User: A phenylalanine on a strand, beside a helix, marks this site on a DUF5085 domain-containing protein from Bacilli.

The target: MKLKTRQFSLNNVIGFTATLNSKNDIFDQVSEMSTKFKEVLIQNGYYADTPIIFEYNPFEESNDITILSAVGNKINIVGENRSQFFYKERLDFTTDYFYRHYDQEETIPYNEIKKKIEEDKGIFLTIYHVLLDLDGDIVIDLYCEVDKL

The starting 88-residue minibinder: GFDIEYDPDKNVYFVELKDKDGNTVKIWIFVDKDDDGNYKVLVFVLVFNDDGDIVIEDAQQYDKSVDEFDVDDAEDIIKDILKELGLN

Computed backbone of the complex, before any changes:
Amino acid sequence: MKLKTRQFSLNNVIGFTATLNSKNDIFDQVSEMSTKFKEVLIQNGYYADTPIIFEYNPFEESNDITILSAVGNKINIVGENRSQFFYKERLDFTTDYFYRHYDQEETIPYNEIKKKIEEDKGIFLTIYHVLLDLDGDIVIDLYCEVDKL
Amino acid sequence: GFDIEYDPDKNVYFVELKDKDGNTVKIWIFVDKDDDGNYKVLVFVLVFNDDGDIVIEDAQQYDKSVDEFDVDDAEDIIKDILKELGLN
């Protein structure tokens, strides 16, 4: 397994927390919800044309995920957010634990990635997943957010 | 009654209304029937002030066990949301 160094950078990120029905077919569930979310954003004048992006920690028992979209322009939010929505002006980090999962690979090697992070004395925080269509193949890019003590 | 719009291609119910403070409330109710015959409901709520800033946003997700989801079910959901968010 080869992990790479990559920068993850999004500006004007809006997202909501959703619950998966099961940990099977995660990407189909996320795609369906993300499409609906992006349509709402577009109808309200936001540029929501990024790939499907979600945050998911596979090592938690919860089936909760956070579906993200970068909206291309600043959102003015002046009230209190509800627990299922969030907004960040900037989500930006560099990771040495980037992994590209191809559709031919049956499973994403989450345990192997976490083991490598821990061997390097890092603290695993979460994973940002970017779903891409490359020449008709679904590819999932994993950006692991890691805290170093 | 609410003036509920329905898009049969996307199976979404939409309403736009004013809350008690004059803010604009928009609610989308996306409905899909699962393989077991239950309805999966995903709701988005955005509330805008007169300047166009978002003052409330919410999302809700749940199952609904009815034989047929229709506009009366959407109306009940809208009423519950307005009460929960204190907008009525």
């Amino acid at each position: 397994m080869k992990l790479k160094t990559r920068q993850f950078s999004l500006n004007n990120v809006i997202g909501f927390t959703a619950t998966l029905n099961s940990k099977n077919d995660i990407f189909d569930q996320v795609s369906e919800m993300s499409t609906k979310f992006k349509e709402v954003l577009i109808q309200n004048g936001y540029y929501a044309d990024t790939p499907i992006i979600f945050e998911y920690n596979p090592f938690e028992e919860s089936n909760d995920i956070t579906i993200l979209s970068a909206v291309g322009n600043k959102i003015n939010i002046v009230g209190e957010n509800r627990s299922q929505f969030f907004y960040k002006e900037r989500l930006d980090f560099t990771t040495d634990y980037f992994y590209r999962h191809y559709d031919q690979e049956e499973t994403i090697p989450y345990n192997e990635i976490k083991k490598k992070i821990e061997e390097d004395k890092g603290i695993f925080l979460t994973i940002y997943h970017v779903l891409l269509d490359l020449d008709g193949d679904i590819v999932i890019d994993l950006y692991c957010e890691v805290d170093k003590l | 009654g609410f003036d509920i719009e329905y898009d049969p291609d996307k199976n979404v119910y939409f309403v736009e209304l004013k809350d008690k403070d004059g803010n604009t409330v928009k609610i989308w109710i996306f409905v899909d029937k699962d393989d077991d015959g239950n309805y999966k409901v995903l709701v988005f709520v955005l509330v805008f002030n007169d300047d166009g800033d978002i003052v409330i946003e919410d999302a809700q997700q749940y199952d609904k066990s009815v034989d047929e989801f229709d506009v009366d079910d959407a109306e009940d959901i809208i009423k519950d949301i307005l009460k929960e968010l204190g907008l009525n």

How do they meet?

Reply: Binder strands lie against that residue, the target's Phe16, the helix carrying Lys36 and Val40, and a loop around Asn76. The structures and binding effects here are computed, so they are plausible guesses rather than measurements.

User: Lys10, in a binder loop, forms a salt bridge with the target's Glu39. True or false: K10S changes binding very little.

Reply: True, as predicted. Ser10 only grazes Glu39, suggesting that the bridge is dispensable. The starting design stays.

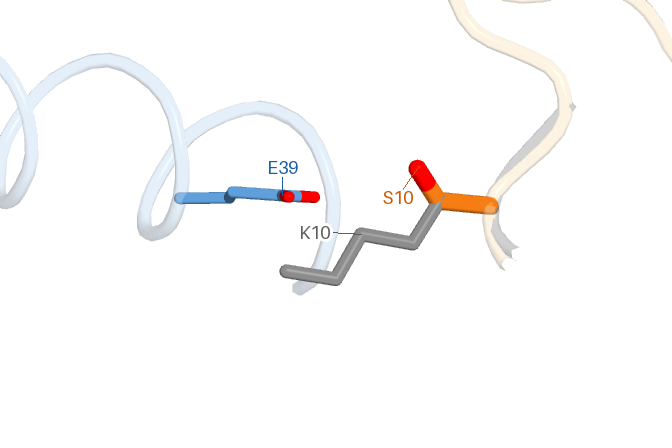
K10S beside the target's Glu39, with the old side chain gray, the new one orange and target residues blue. Throughout, dashed lines are the polar contacts of just the one model drawn; the text follows the consensus of the predictions, so the two can differ.

User: The binder's Ala59, on strand 5, touches the target's Phe16 and Phe85. Would A59F help or hurt?

Reply: Help, in the prediction. Phe59 keeps both partners and reaches the target's Ala18, though the binder's Leu42 leaves the target's Lys36. The ring probably fills hydrophobic space that a methyl group cannot. A59F is carried forward.

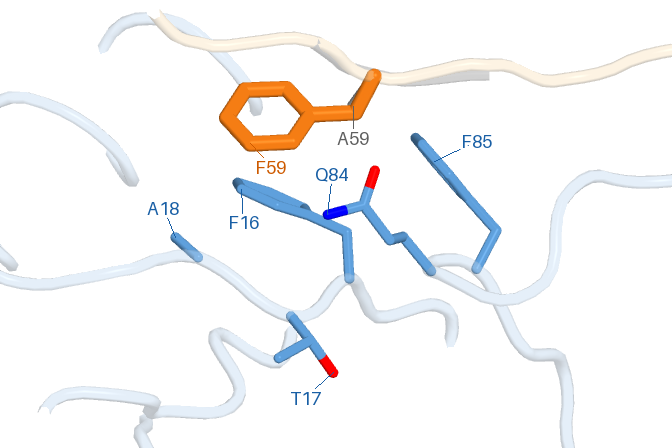
A59F among the target's Phe16, Ala18 and Phe85.

User: Phe44, on binder strand 4, rests against the target's Phe16, Lys36, Phe37 and Val40. I need something at least as good as the best design so far. Does F44L clear that bar?

Reply: No, its predicted binding falls far short. The variant cannot be placed reliably on the target, so its contacts are unknown. Leucine may be too small to replace the ring.

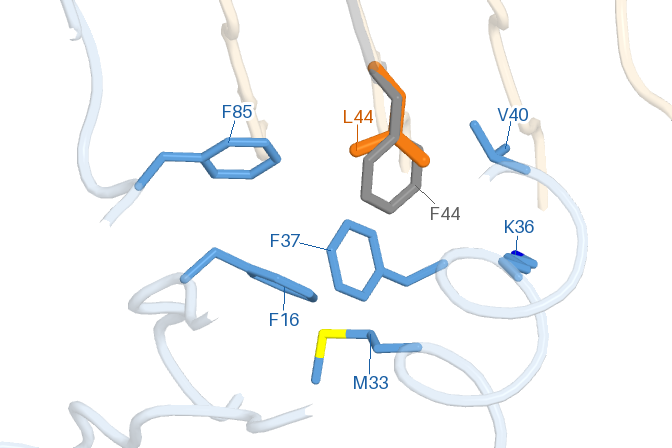
F44L with the target's Phe16, Lys36, Phe37 and Val40.

User: Asp53, on binder strand 5, hydrogen-bonds to the target's Asn76 and touches Val78. What would you expect from D53W?

Reply: Expect weaker binding, likely. Trp53 lies against the target's Ile14, Tyr46 and Ile75, and the binder shifts: backbone hydrogen bonds to Asn76 and Val78 pass from its Ile54 to Trp53. Accommodating the bulky ring seems to displace the strand pairing, outweighing the new contacts.

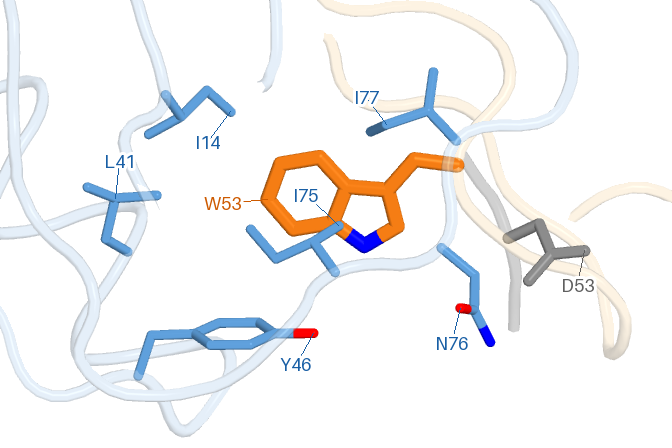
D53W near the target's Ile14, Tyr46 and Ile75, with the old binder laid onto the new pose.

User: Phe30, on binder strand 3, covers the target's Lys36 and Val40. If F30H were the only difference from the best design so far, would binding remain the same?

Reply: No, it is predicted to decrease sharply. His30 retains Lys36 but loses Val40, whose methyl groups probably suit a larger, less polar ring.

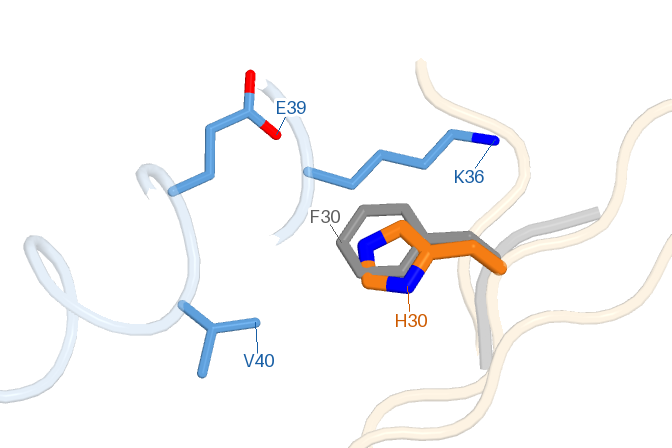
F30H beside the target's Lys36, Glu39 and Val40.

User: If F30A were made at that same contact with Lys36 and Val40, would binding suffer?

Reply: Yes, modelled binding suffers badly, and no dependable arrangement of the complex emerges. Alanine presumably leaves that face of the target helix uncovered.

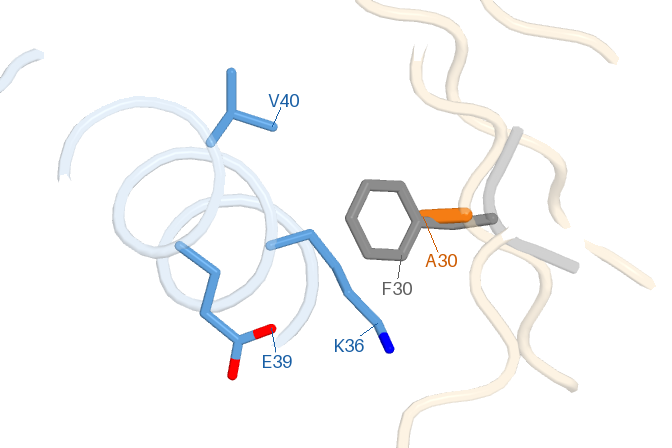
F30A with the target's Lys36, Glu39 and Val40.

User: The binder's Phe59 contacts the target's Phe16, Ala18 and Phe85. True or false: F59E changes binding very little.

Reply: False; predicted binding deteriorates. Glu59 keeps only Phe16, and the binder's Asp58 and Gln61 lose their packing against the target's Arg82 and Thr19, respectively. A carboxylate is probably a poor match for this nonpolar patch.

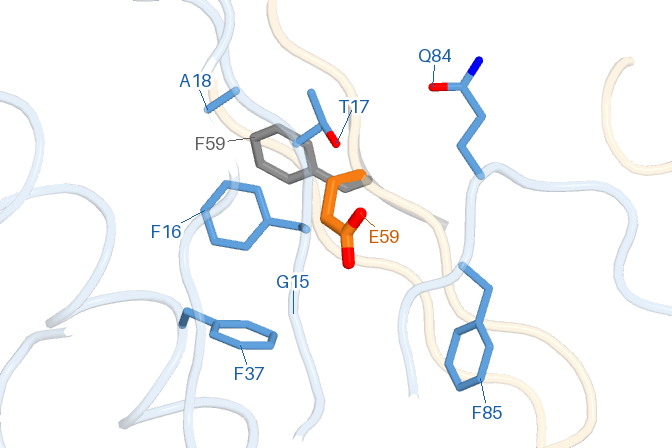
F59E among the target's Phe16, Ala18 and Phe85.

User: Glu84, on the binder's helix, just brushes the target's Arg82. Would E84S help or hurt?

Reply: Neither, really, as modelled. Ser84 makes no lasting contact with the target, and there was apparently little to lose. The mutation is not kept.

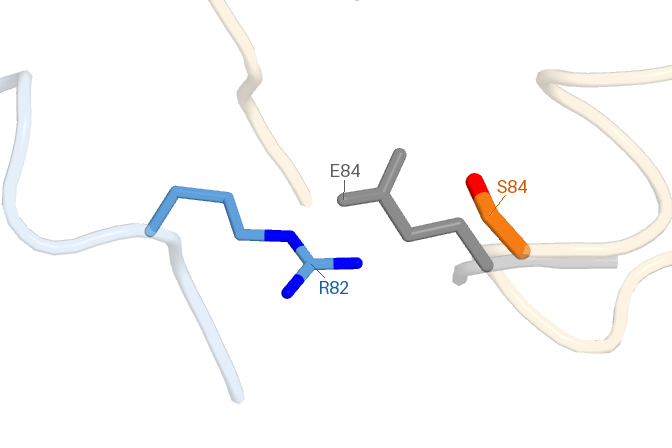
E84S near the target's Arg82.

User: Gln61, on binder strand 5, touches the target's Ala18 and Thr19 and hydrogen-bonds to the Thr19 backbone. Does Q61I at least match the best design so far?

Reply: No, it falls short in the prediction. Ile61 only skims the target's Ala18, Thr19 and Met33. The binder also loses Lys10's salt bridge and Asp58's contact with the target's Arg82. Isoleucine's side chain cannot hydrogen-bond, which may explain the decline.

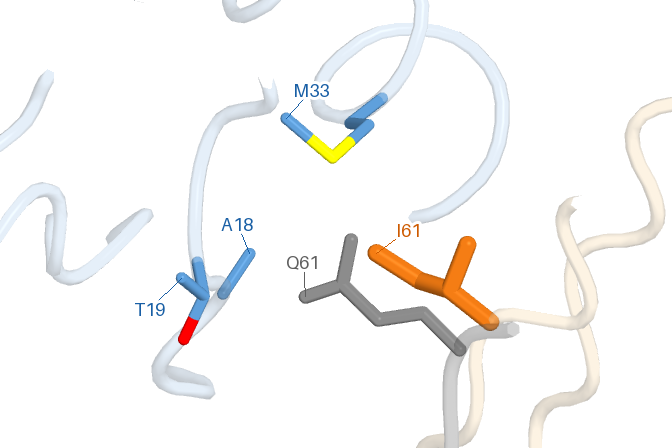
Q61I beside the target's Ala18, Thr19 and Met33.

User: Leu46, on binder strand 4, scarcely reaches the target's Val40 and Asn44. What would you expect from L46T?

Reply: Expect roughly unchanged binding. Thr46 sits against Asn44 and hydrogen-bonds to it, while the binder's Ile54 picks up the target's Tyr46. The new bond may merely repay the cost of displacing water. Leu46 stays.

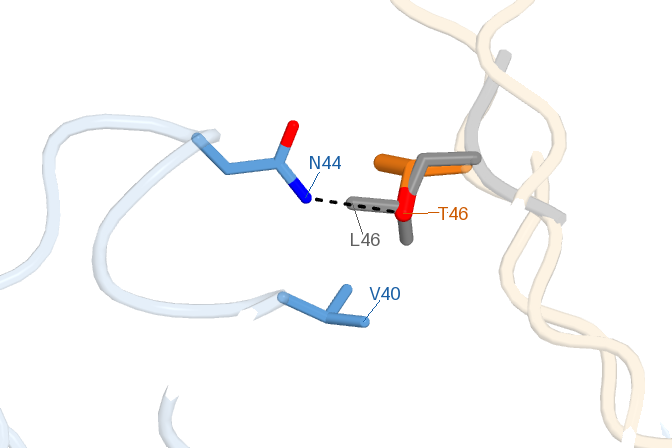
L46T next to the target's Val40 and Asn44.

User: Glu57, on binder strand 5, lies against the target's Asn81 and Phe85. With E57M as the only difference, would binding remain the same?

Reply: No, it is predicted to increase. Met57 nestles against the target's Ile14, Ile77 and Phe85, a hydrophobic cluster that likely prefers a flexible, uncharged chain. The gain comes despite losing the binder's Lys10 salt bridge. E57M joins A59F in the best design so far.

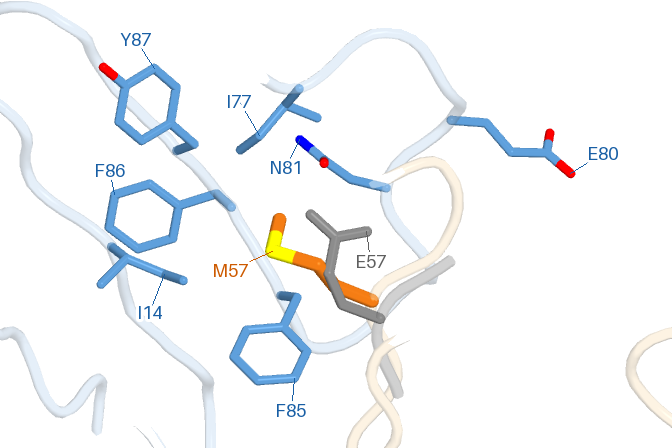
E57M among the target's Ile14, Ile77, Asn81 and Phe85.

User: Back to the binder's Leu46, in light contact with the target's Val40 and Asn44. If L46N were made, would binding suffer?

Reply: Yes, computed binding suffers. Asn46 hydrogen-bonds to Asn44, and the binder gains contacts elsewhere with the target's Glu39, Gln43 and Asn76, so the contacts do not readily explain the drop. Threonine makes that bond with added packing, which may matter.

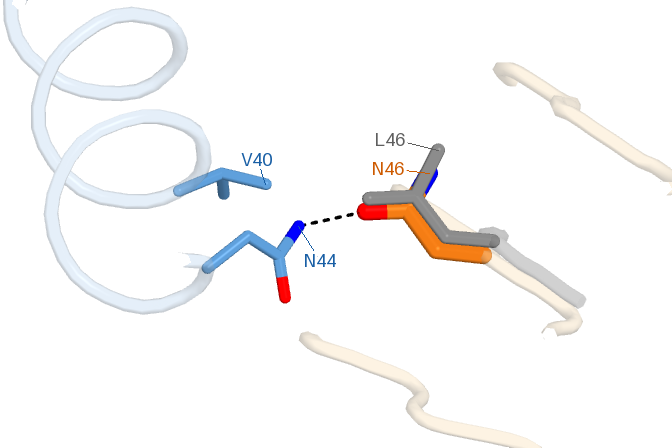
L46N next to the target's Val40 and Asn44.

User: True or false: F30Q, replacing the binder's ring over the target's Lys36 and Val40, changes binding very little.

Reply: False; predicted binding deteriorates greatly. Gln30 touches Lys36 alone, and the binder's Asp32 loses its salt bridge to that lysine. As with histidine, leaving Val40 uncovered is a likely cause.

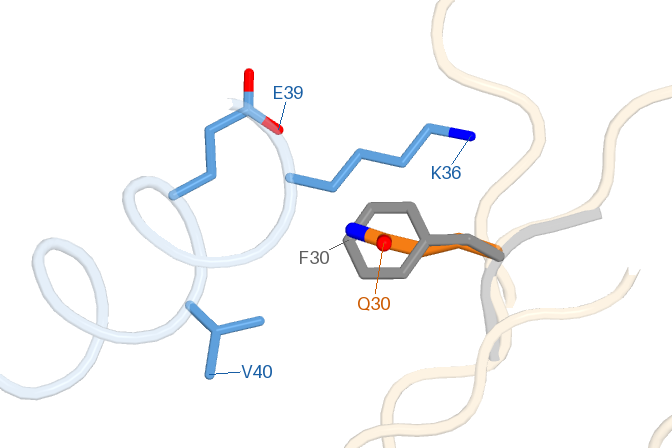
F30Q beside the target's Lys36, Glu39 and Val40.

User: Trp28, on binder strand 3, rests on the target's Val40 and Asn44 and hydrogen-bonds to Gln43. Would W28Y help or hurt?

Reply: Help, according to the prediction. Tyr28 stays on Val40 and hydrogen-bonds to Asn44 instead, while the binder's Asp53 regains its bond to the target's Asn76. Tyrosine may place its polar group better while preserving aromatic cover. W28Y is carried forward.

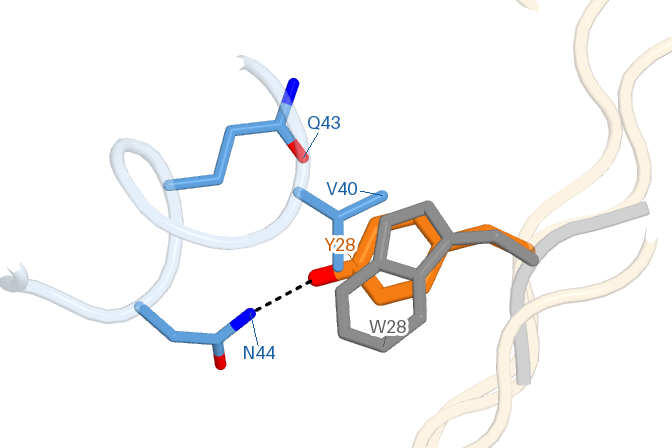
W28Y with the target's Val40, Gln43 and Asn44.

User: Phe48, on binder strand 4, leans on the target's Asn44. I need to equal or beat the best design so far. Does F48Y clear that bar?

Reply: No, modelled binding falls short. Tyr48 hydrogen-bonds to the target's Asn44 and Tyr46, but the binder's Ile54 loses Tyr46 and its Asp53 loses the bond to Asn76. The added hydroxyl may unsettle the neighbouring strand.

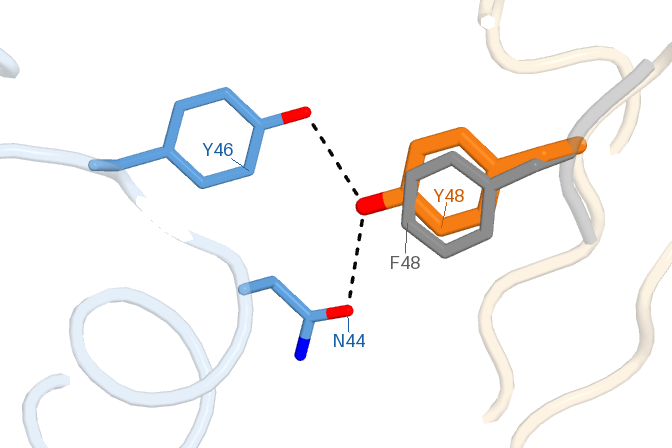
F48Y near the target's Asn44 and Tyr46.

User: What would you expect from F30D, where the binder's Phe30 meets the target's Lys36 and Val40?

Reply: Expect much weaker binding. Asp30 contacts Lys36 and forms a salt bridge with it, but Val40 is lost, and the binder's Phe44 no longer touches Lys36. Charge pairing apparently cannot replace the ring's nonpolar surface.

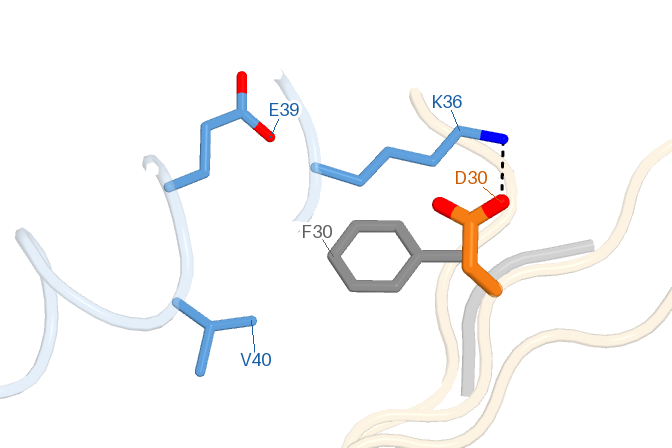
F30D beside the target's Lys36, Glu39 and Val40.

User: Which design comes out best, and what does this target want?

Reply: The variant combining W28Y, E57M and A59F, which is predicted to bind far better than the start, with a confidently modelled interface.

Its sequence: GFDIEYDPDKNVYFVELKDKDGNTVKIYIFVDKDDDGNYKVLVFVLVFNDDGDIVIMDFQQYDKSVDEFDVDDAEDIIKDILKELGLN

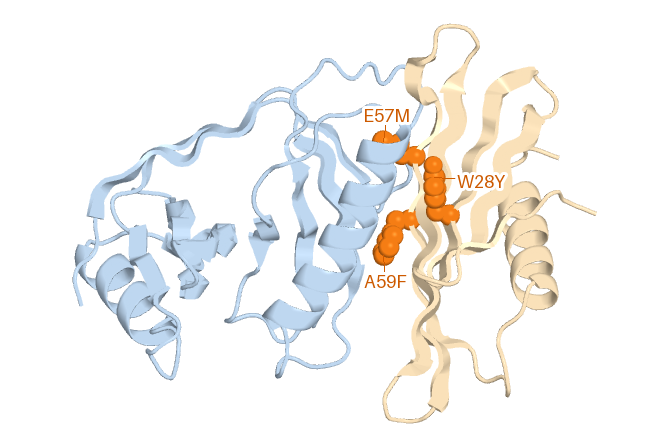
The final complex, with the target pale blue, the binder pale orange and side chains differing from the start as orange spheres.

The predictions favor aromatic cover on the target helix: the binder's Phe30 over Lys36 and Val40, its Phe44 spanning that helix and Phe16, and its Tyr28 touching Val40 while bonding to Asn44. On the target's strands they favor substantial nonpolar side chains, with the binder's Phe59 against Phe16, Ala18 and Phe85, and its Met57 against Ile14 and Phe85.

Around this core, they favor keeping the binder's Gln61 bonded to the target's Thr19 backbone, and its Asp53 and Ile54 paired with the Asn76 loop. Binder positions 10 and 84 tolerate serine, and 46 tolerates threonine.

They disfavor small or polar replacements for the binder's Phe30, leucine at 44, negative charge at 59 and tryptophan's bulk at 53. An extra hydrogen bond or salt bridge is no guarantee: the binder's Asn46, Tyr48 and Asp30 each gain a polar partner, yet each lowers predicted binding.